Scientist: The target is the transglycosylase SLT domain-containing protein from Prevotella, possibly just one domain of it: MMLAFVSTGANAANENDDFDWSPVVDAIIHVESRGNANARNGQYVGVLQMSPTVVKAVNQILKQKGLKRRFSLADRYSVSKSREMFEIFMSYYNPNNSIEKAIRMWKGGTGYSIRATQKYFRKVMQHIDFD

The starting nanobody, numbered sequentially along its chain: QVQLQESGGGLVQPGGSLRLSCSASGSTSGIKPMGWYRQALGKQRELVANIWRGGRTVYIDSVKGRFTISRDNAKNMVYLQMNSLKPEDTAVYFCNAIVRLYPGSDEVEEYWGQGTQVTVSS

Predicted starting complex, target first:
Amino acid sequence: MMLAFVSTGANAANENDDFDWSPVVDAIIHVESRGNANARNGQYVGVLQMSPTVVKAVNQILKQKGLKRRFSLADRYSVSKSREMFEIFMSYYNPNNSIEKAIRMWKGGTGYSIRATQKYFRKVMQHIDFD
Amino acid sequence: QVQLQESGGGLVQPGGSLRLSCSASGSTSGIKPMGWYRQALGKQRELVANIWRGGRTVYIDSVKGRFTISRDNAKNMVYLQMNSLKPEDTAVYFCNAIVRLYPGSDEVEEYWGQGTQVTVSS
Repeated sequence: MMLAFVSTGANAANENDDFDWSPVVDAIIHVESRGNANARNGQYVGVLQMSPTVVKAVNQILKQKGLKRRFSLADRYSVSKSREMFEIFMSYYNPNNSIEKAIRMWKGGTGYSIRATQKYFRKVMQHIDFD
Repeated sequence: QVQLQESGGGLVQPGGSLRLSCSASGSTSGIKPMGWYRQALGKQRELVANIWRGGRTVYIDSVKGRFTISRDNAKNMVYLQMNSLKPEDTAVYFCNAIVRLYPGSDEVEEYWGQGTQVTVSS
């Protein structure tokens, strides 16, 4: 099942593809898994605790872009591939590169509740380091 | 051992402006981000904006374009310029500082000010 992504679906690719997600992703990894690439919680796997639905969504984005590259479910155990998948996901579902939306959406899906994601958002923000 | 003190709150009409100040004292050399949080009556405390020592800023989407956070590292001051204020901005505003427990640590300590009331009403 997808993370229940309810978007207009046809959004253009993110024009700011050079946005550096690394400090945000580092903080999410800390909160989700403390950097444990082998972490598993039900269907959620790896440093980013990624579901199979996110992998499918990433592959659909790549197909829509006319790219042949595809990710496997096992790629969630790779730190570098998990980071790539995060960036591809955000390029489509978060075209304005909102840090708030990225964090809340990772926890609560595209239909996230601000209330339900407030504790998670605060925790991730505490661990972002831009310095 | 960081002490934070806010000032600059008050009553303002919709569309008005206020500038909040926060001074940090004590063991301030370890502070990484400082920021502003707000808590409306009956609601959860929420982040408004963070600023890192190097000047990078992050805002929640609902205040982007209206609020500006700034920082004077030499004076250990952080400011929040709030423009185009709305009734939804009514809250107690808290200054916040994050300090790593020790150099290279992933663990953090969080420090809070006492808060300053901002009220936006007609």

All structures and binding outcomes here are computer predictions, not measurements.

In the first round, does W52R/V58A increase binding, decrease it or leave it unchanged?

Colleague: Predicted binding decreases sharply, and the starting design remains the parent. There, CDR2's W52 lies against the target's I128, F130 and D131 and hydrogen-bonds to the I128 backbone, while V58 meets the target's I99, M125 and F130. The variant has no reliable pose. Losing an aromatic ring and shrinking the valine probably leaves this greasy patch poorly covered.

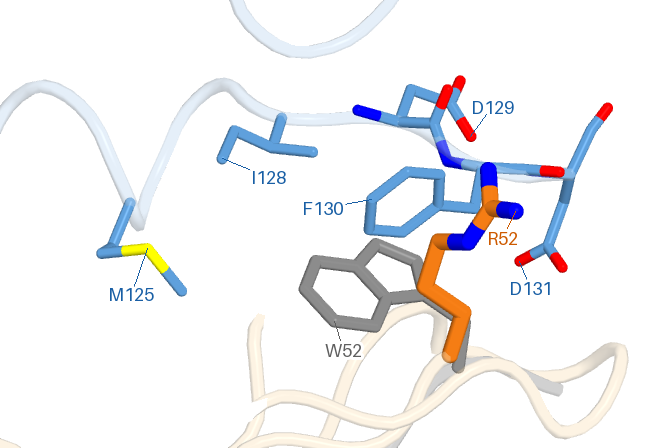
W52R, laid onto the parent's pose near target I128, F130 and D131, with the old side chain gray, the new one orange and target residues blue. These views use one predicted model apiece and draw its polar contacts as dashes; only those that persist from model to model count as bonds in the text.

Scientist: Does M34I/E110D make the nanobody bind better?

Colleague: Yes, predicted binding goes up, and this becomes the parent. Position 34 in CDR1 makes no lasting target contact as either residue. In CDR3, the shorter D110 keeps the glutamate's salt bridge to target R122 and hydrogen bond to target Q126, while the binder's N50 slips off target M125. These contacts don't explain the gain.

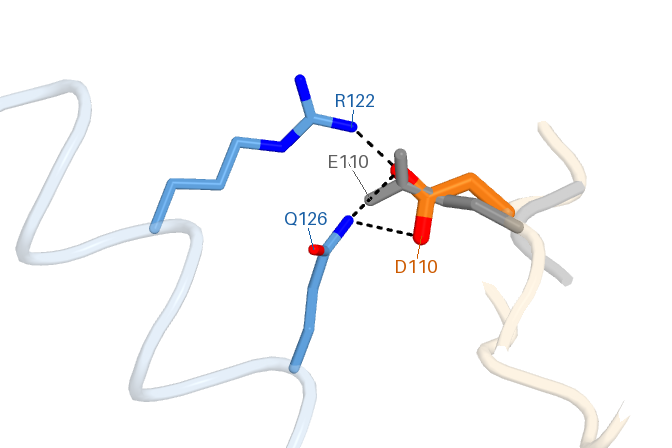
E110D beside target R122 and Q126.

Scientist: What happens to affinity with G54R/I98V?

Colleague: Predicted affinity rises, so both replacements carry forward. In CDR2, R54 keeps glycine's backbone hydrogen bond to target D131 and also rests against that residue. A positive side chain plausibly suits this acidic end of the target. But CDR3's smaller V98, touching target Q126 as isoleucine does, could also contribute.

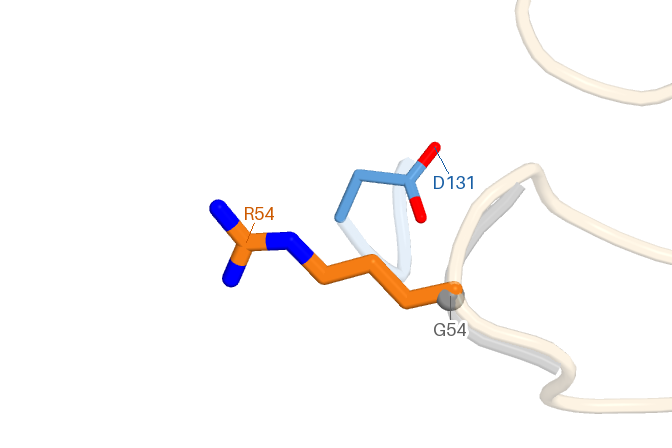
G54R beside target D131.

Scientist: Is R54G/D110E a worse binder than the parent?

Colleague: Yes, it is predicted to bind worse, and the parent stays. Binder G54 retains only the backbone bond to target D131. E110 gains a salt bridge to target R122, which D110 lacks in this parent's model, and adds contact with target Q126. Binder N50 also returns to target M125. Extra contacts evidently don't guarantee a better prediction.

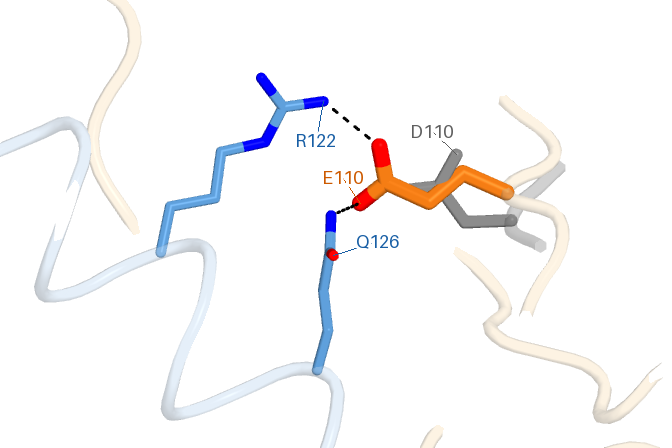
D110E beside target R122 and Q126.

Scientist: How would you classify the effect of K32R/R100K?

Colleague: Predicted binding is essentially unchanged, so the parent is kept. CDR1's K32 only grazes target D129 and D131, and R32 grazes just D131. In CDR3, K100 loses arginine's salt bridge to target D129. That bridge may be dispensable here, perhaps because both positions stay positive near the target's acids.

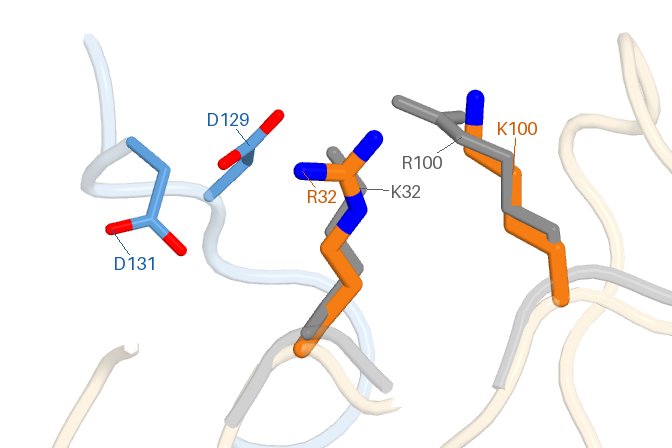
K32R/R100K near target D129 and D131.

Scientist: Does V58T/D110T improve binding?

Colleague: No, it is predicted to bind far worse, and is dropped. Binder T58 still touches target M125 and F130 but loses I99. Threonine is about valine's size, yet brings a hydroxyl to an oily surface. T110 gives up the negative charge and touches target Q126 without the hydrogen bond. Either change could be costly.

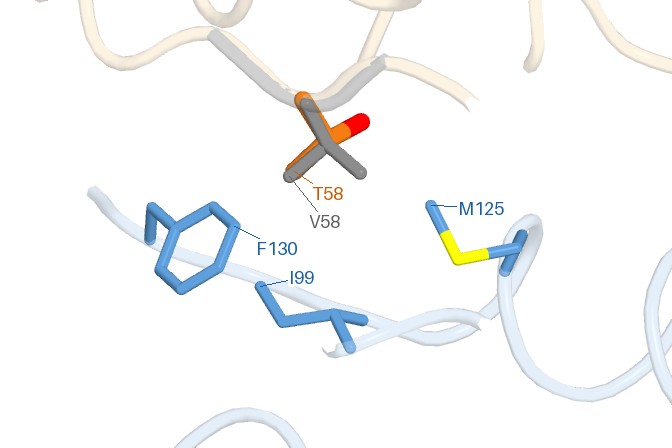
V58T among target I99, M125 and F130.

Scientist: What does V98E/R100I do to affinity?

Colleague: Predicted affinity falls steeply, so neither is kept. The parent's V98 touches target Q126, and its R100 pairs with target D129. The variant can't be placed with confidence, so its contacts are unknown. Adding an acid and removing a base may make CDR3 too negative for the target's acidic tail.

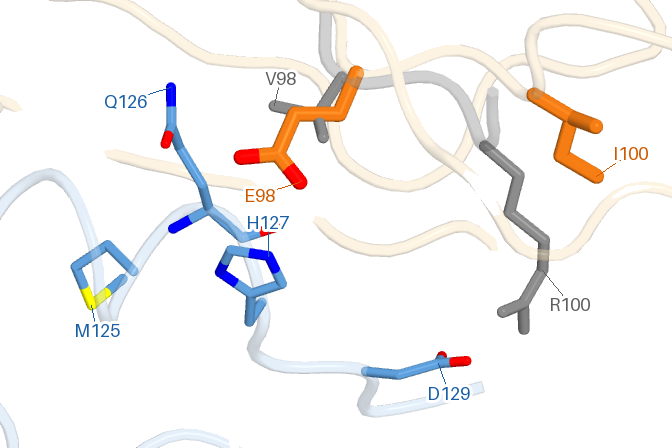
V98E/R100I, laid onto the parent's pose near target Q126 and D129.

Scientist: Does P33T/R56H leave us with a worse binder?

Colleague: No, it is predicted to bind better, and becomes the parent. CDR2's H56 lies against target F130, as arginine does. CDR1's position 33 has no stable target contact either way, but its neighbor K32 now hydrogen-bonds to the backbone of target Q126, H127 and I128. Removing proline may free the loop to position that lysine, though the replacements aren't tested separately.

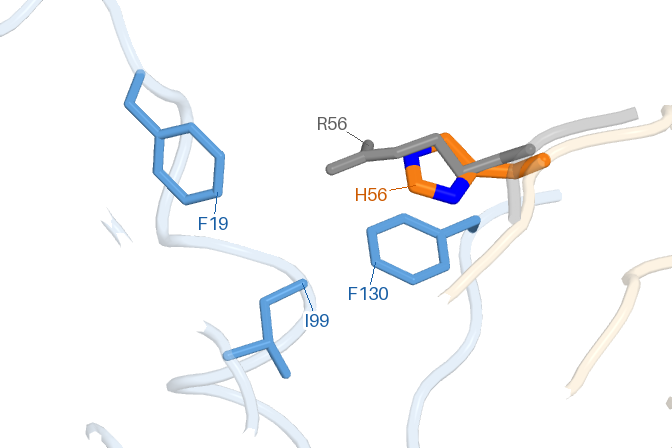
R56H near target F19, I99 and F130.

Scientist: Is binding increased, decreased or unchanged by V58D/D110N?

Colleague: It is greatly decreased in the prediction, and the parent stands. Binder D58 keeps target I99 but loses M125 and F130, as might be expected of a charge on a hydrophobic patch. Neutral N110 still hydrogen-bonds to target Q126 but loses the R122 salt bridge that D110 makes in this parent. Binder W52 also leaves target D131.

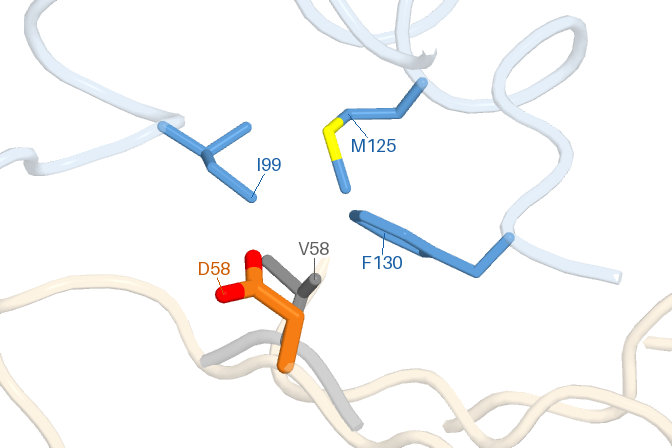
V58D among target I99, M125 and F130.

Scientist: Does E107T/V108Q help?

Colleague: No, predicted binding is worse, so the parent stays. In CDR3, T107 loses glutamate's salt bridge to target R34. Q108 hydrogen-bonds to the target's Q126 backbone, where valine only brushes Q126 and H127, while binder K32 loses its bond to H127. The new bond apparently doesn't cover the losses.

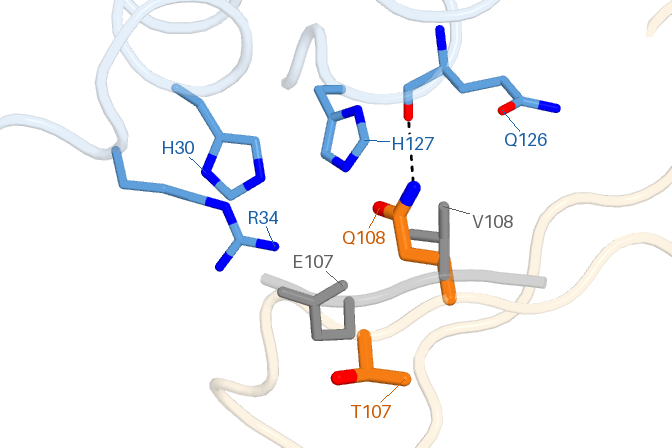
E107T/V108Q near target H30, R34, Q126 and H127.

Scientist: What happens to affinity with K32Y/E107T?

Colleague: Predicted affinity falls a long way, and the variant is discarded. Binder Y32 trades lysine's backbone bonds to target Q126, H127 and I128 for hydrogen bonds to D129 and the F130 backbone. T107 again loses target R34, though binder D106 picks it up. Binder W52 gains target M125, but W52, R53 and R54 all lose D131. The drop exceeds the previous round's, which shares E107T, hinting that the bulky tyrosine disturbs neighboring CDR2.

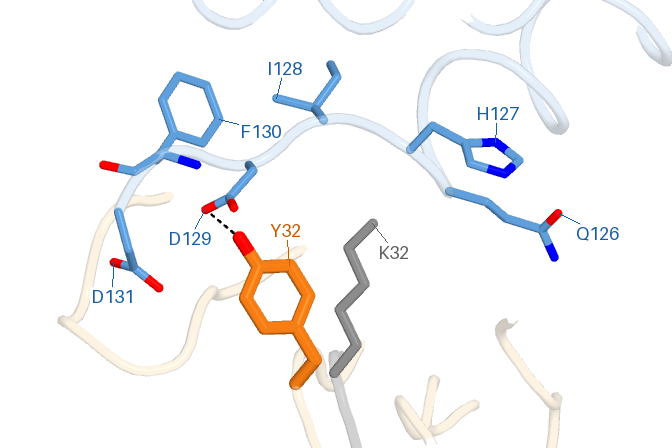
K32Y beside the target stretch from Q126 to D131.

Scientist: Is V58D/D110S worse than the parent?

Colleague: Yes, it is predicted to bind much worse, and isn't kept. Binder D58 again touches only target I99, and S110 bonds to target Q126 without bridging to R122. The binder's R45 backbone gains a bond to R122 and W52 reaches target D129, but K32 loses target H127. A polar 58 paired with a neutral 110 fares badly each time, though their shares remain unclear.

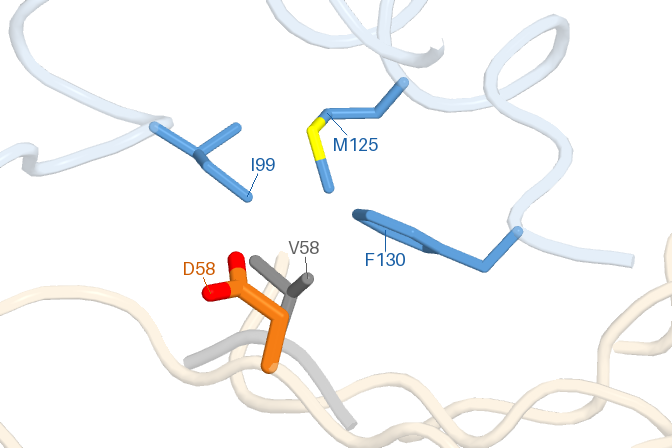
V58D, from the V58D/D110S variant, near target I99, M125 and F130.

Scientist: How do you classify W52F/R100Y?

Colleague: Predicted binding decreases, leaving the parent in place. Binder F52 still lies against target I128 and F130, but loses D131 and, lacking tryptophan's ring NH, the bond to the I128 backbone. Y100 swaps the salt bridge to target D129 for a hydrogen bond. Phenylalanine seems to do only part of tryptophan's job, although the lost charge may matter too.

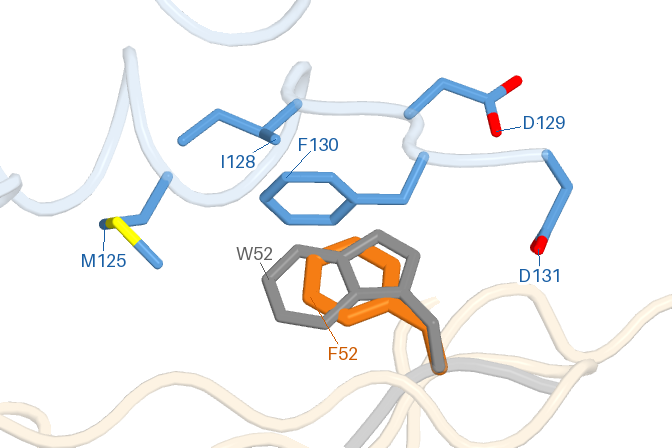
W52F near target I128, F130 and D131.

Scientist: Does R54I/E107P bind any better?

Colleague: No, it is predicted to bind worse, and the parent holds. Binder I54 touches target F130 and D131 but loses the backbone bond to D131. P107 loses target R34, while binder D106 takes over that bridge and bonds to target H127. Binder K32 lets go of target Q126, H127 and D129, so the cost may be spread across several loops.

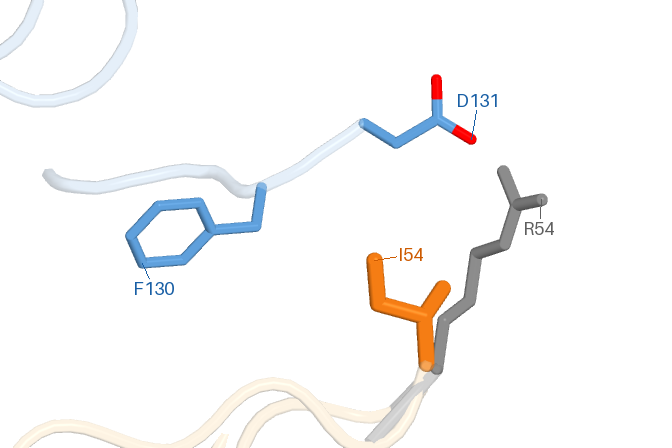
R54I beside target F130 and D131.

Scientist: Where does affinity go with K32N/R100Q?

Colleague: Predicted affinity falls sharply, so neither carries forward. The shorter binder N32 merely skims target I128 and D129, without lysine's backbone bonds, and Q100 loses D129. Binder W52, R53 and R54 all come away from target D131. Removing both positive charges probably loosens the hold on the acidic tail.

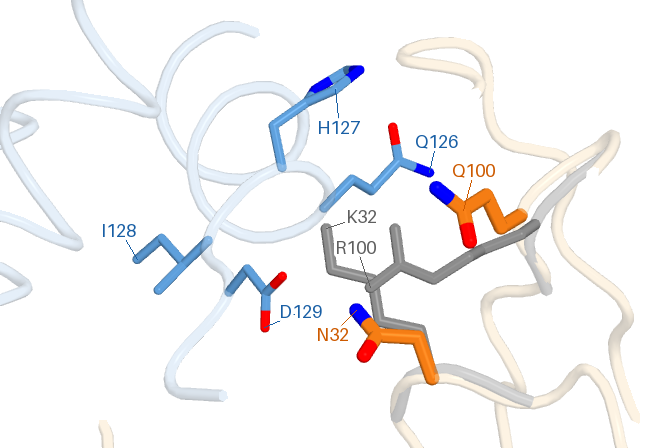
K32N/R100Q near target Q126, H127, I128 and D129.

Scientist: Is the binder worse after R54G/H56R?

Colleague: No, predicted binding is about the same, and the parent is retained. Binder G54 and W52 lose target D131, while R56 touches target F130 as histidine does. So neither R54 nor H56 looks essential, though the returning arginine may offset the departing one. T33 is still present, consistent with a role in the earlier gain.

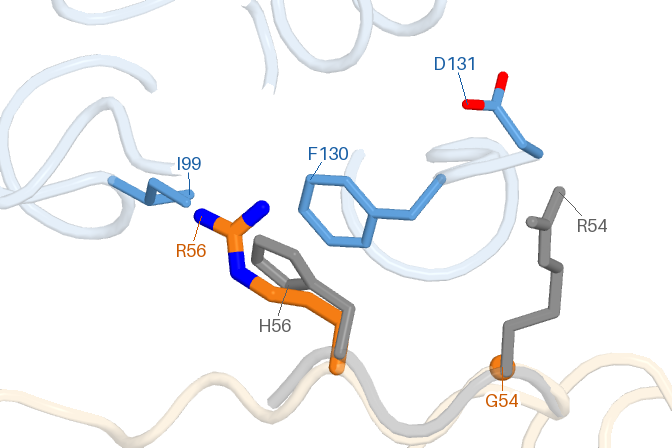
R54G/H56R near target I99, F130 and D131.

Scientist: Does N50I/H56V increase binding, decrease it or leave it unchanged?

Colleague: It decreases predicted binding, and the parent stays. In CDR2, I50 sits against target M125, which asparagine scarcely reaches, and V56 keeps contact with target F130. Binder K32 loses its bond to target H127. Otherwise the contacts offer little explanation, and more hydrophobic side chains bring no evident benefit here.

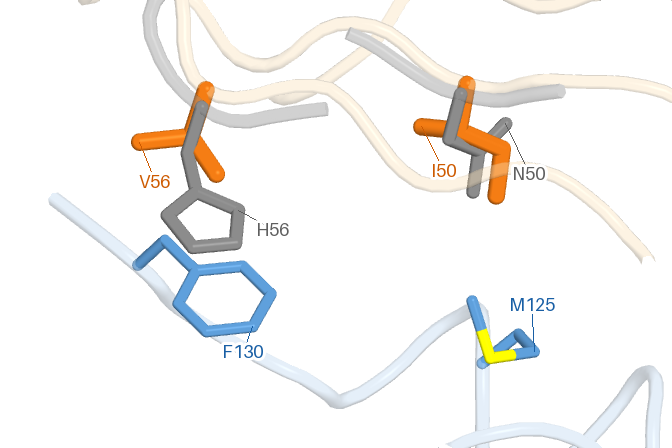
N50I/H56V near target M125 and F130.

Scientist: Does D106L/D110G make it bind better?

Colleague: No, the prediction is weaker binding, so it is set aside. CDR3's L106 rests against target H30, where aspartate only grazes H30 and H127. G110 loses both the salt bridge to target R122 and the hydrogen bond to Q126, which probably outweighs the new contact.

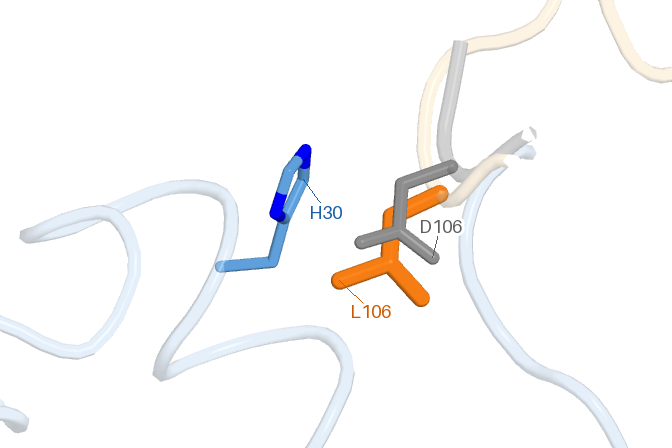
D106L beside target H30.

Scientist: Which design comes out best overall?

Colleague: The current parent, carrying P33T/M34I/G54R/R56H/I98V/E110D, is predicted to bind far better than the start, with a confidently modelled interface.

Its sequence is: QVQLQESGGGLVQPGGSLRLSCSASGSTSGIKTIGWYRQALGKQRELVANIWRRGHTVYIDSVKGRFTISRDNAKNMVYLQMNSLKPEDTAVYFCNAVVRLYPGSDEVEDYWGQGTQVTVSS

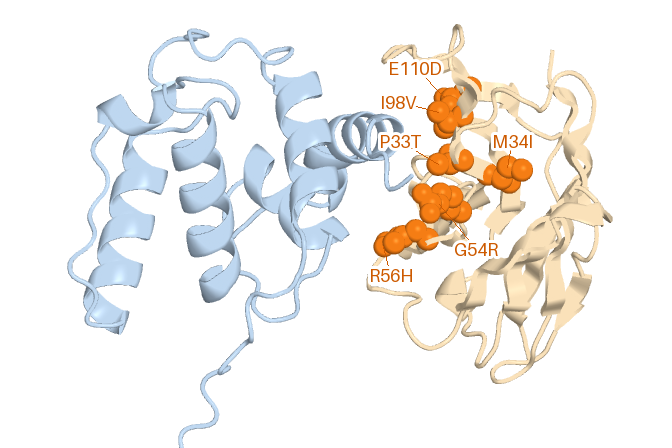
The final complex, with the target pale blue, the binder pale orange and side chains that differ from the start as orange spheres.

Scientist: So what does this target want from a binder?

Colleague: The replacements all come in pairs, so single-position lessons are inferences. The predictions favor hydrophobic cover for the target's I99, M125, I128 and F130: valine at binder position 58, and tryptophan at 52, which also bonds to the backbone. Histidine or arginine serves at 56. The binder's framework Y37, Q44, L47, I60 and D61 extend the interface over target S98, E100, Q118, F121, R122 and M125, but remain untested.

Around that patch, the predictions favor matching charges. Binder K32, with T33 beside it, holds the target backbone from Q126 to I128. R100 faces target D129, and the backbone of R53 and R54 meets D131, though arginine itself seems optional at 54. Acids suit binder positions 107 and 110, opposite target R34 and R122, with aspartate at 110 in the best designs.

They disfavor a polar or charged 58, replacing W52 or K32 with a residue that can't make the same backbone bonds, stripping positive charge from beside the target's acidic tail, and neutralizing 107 or 110.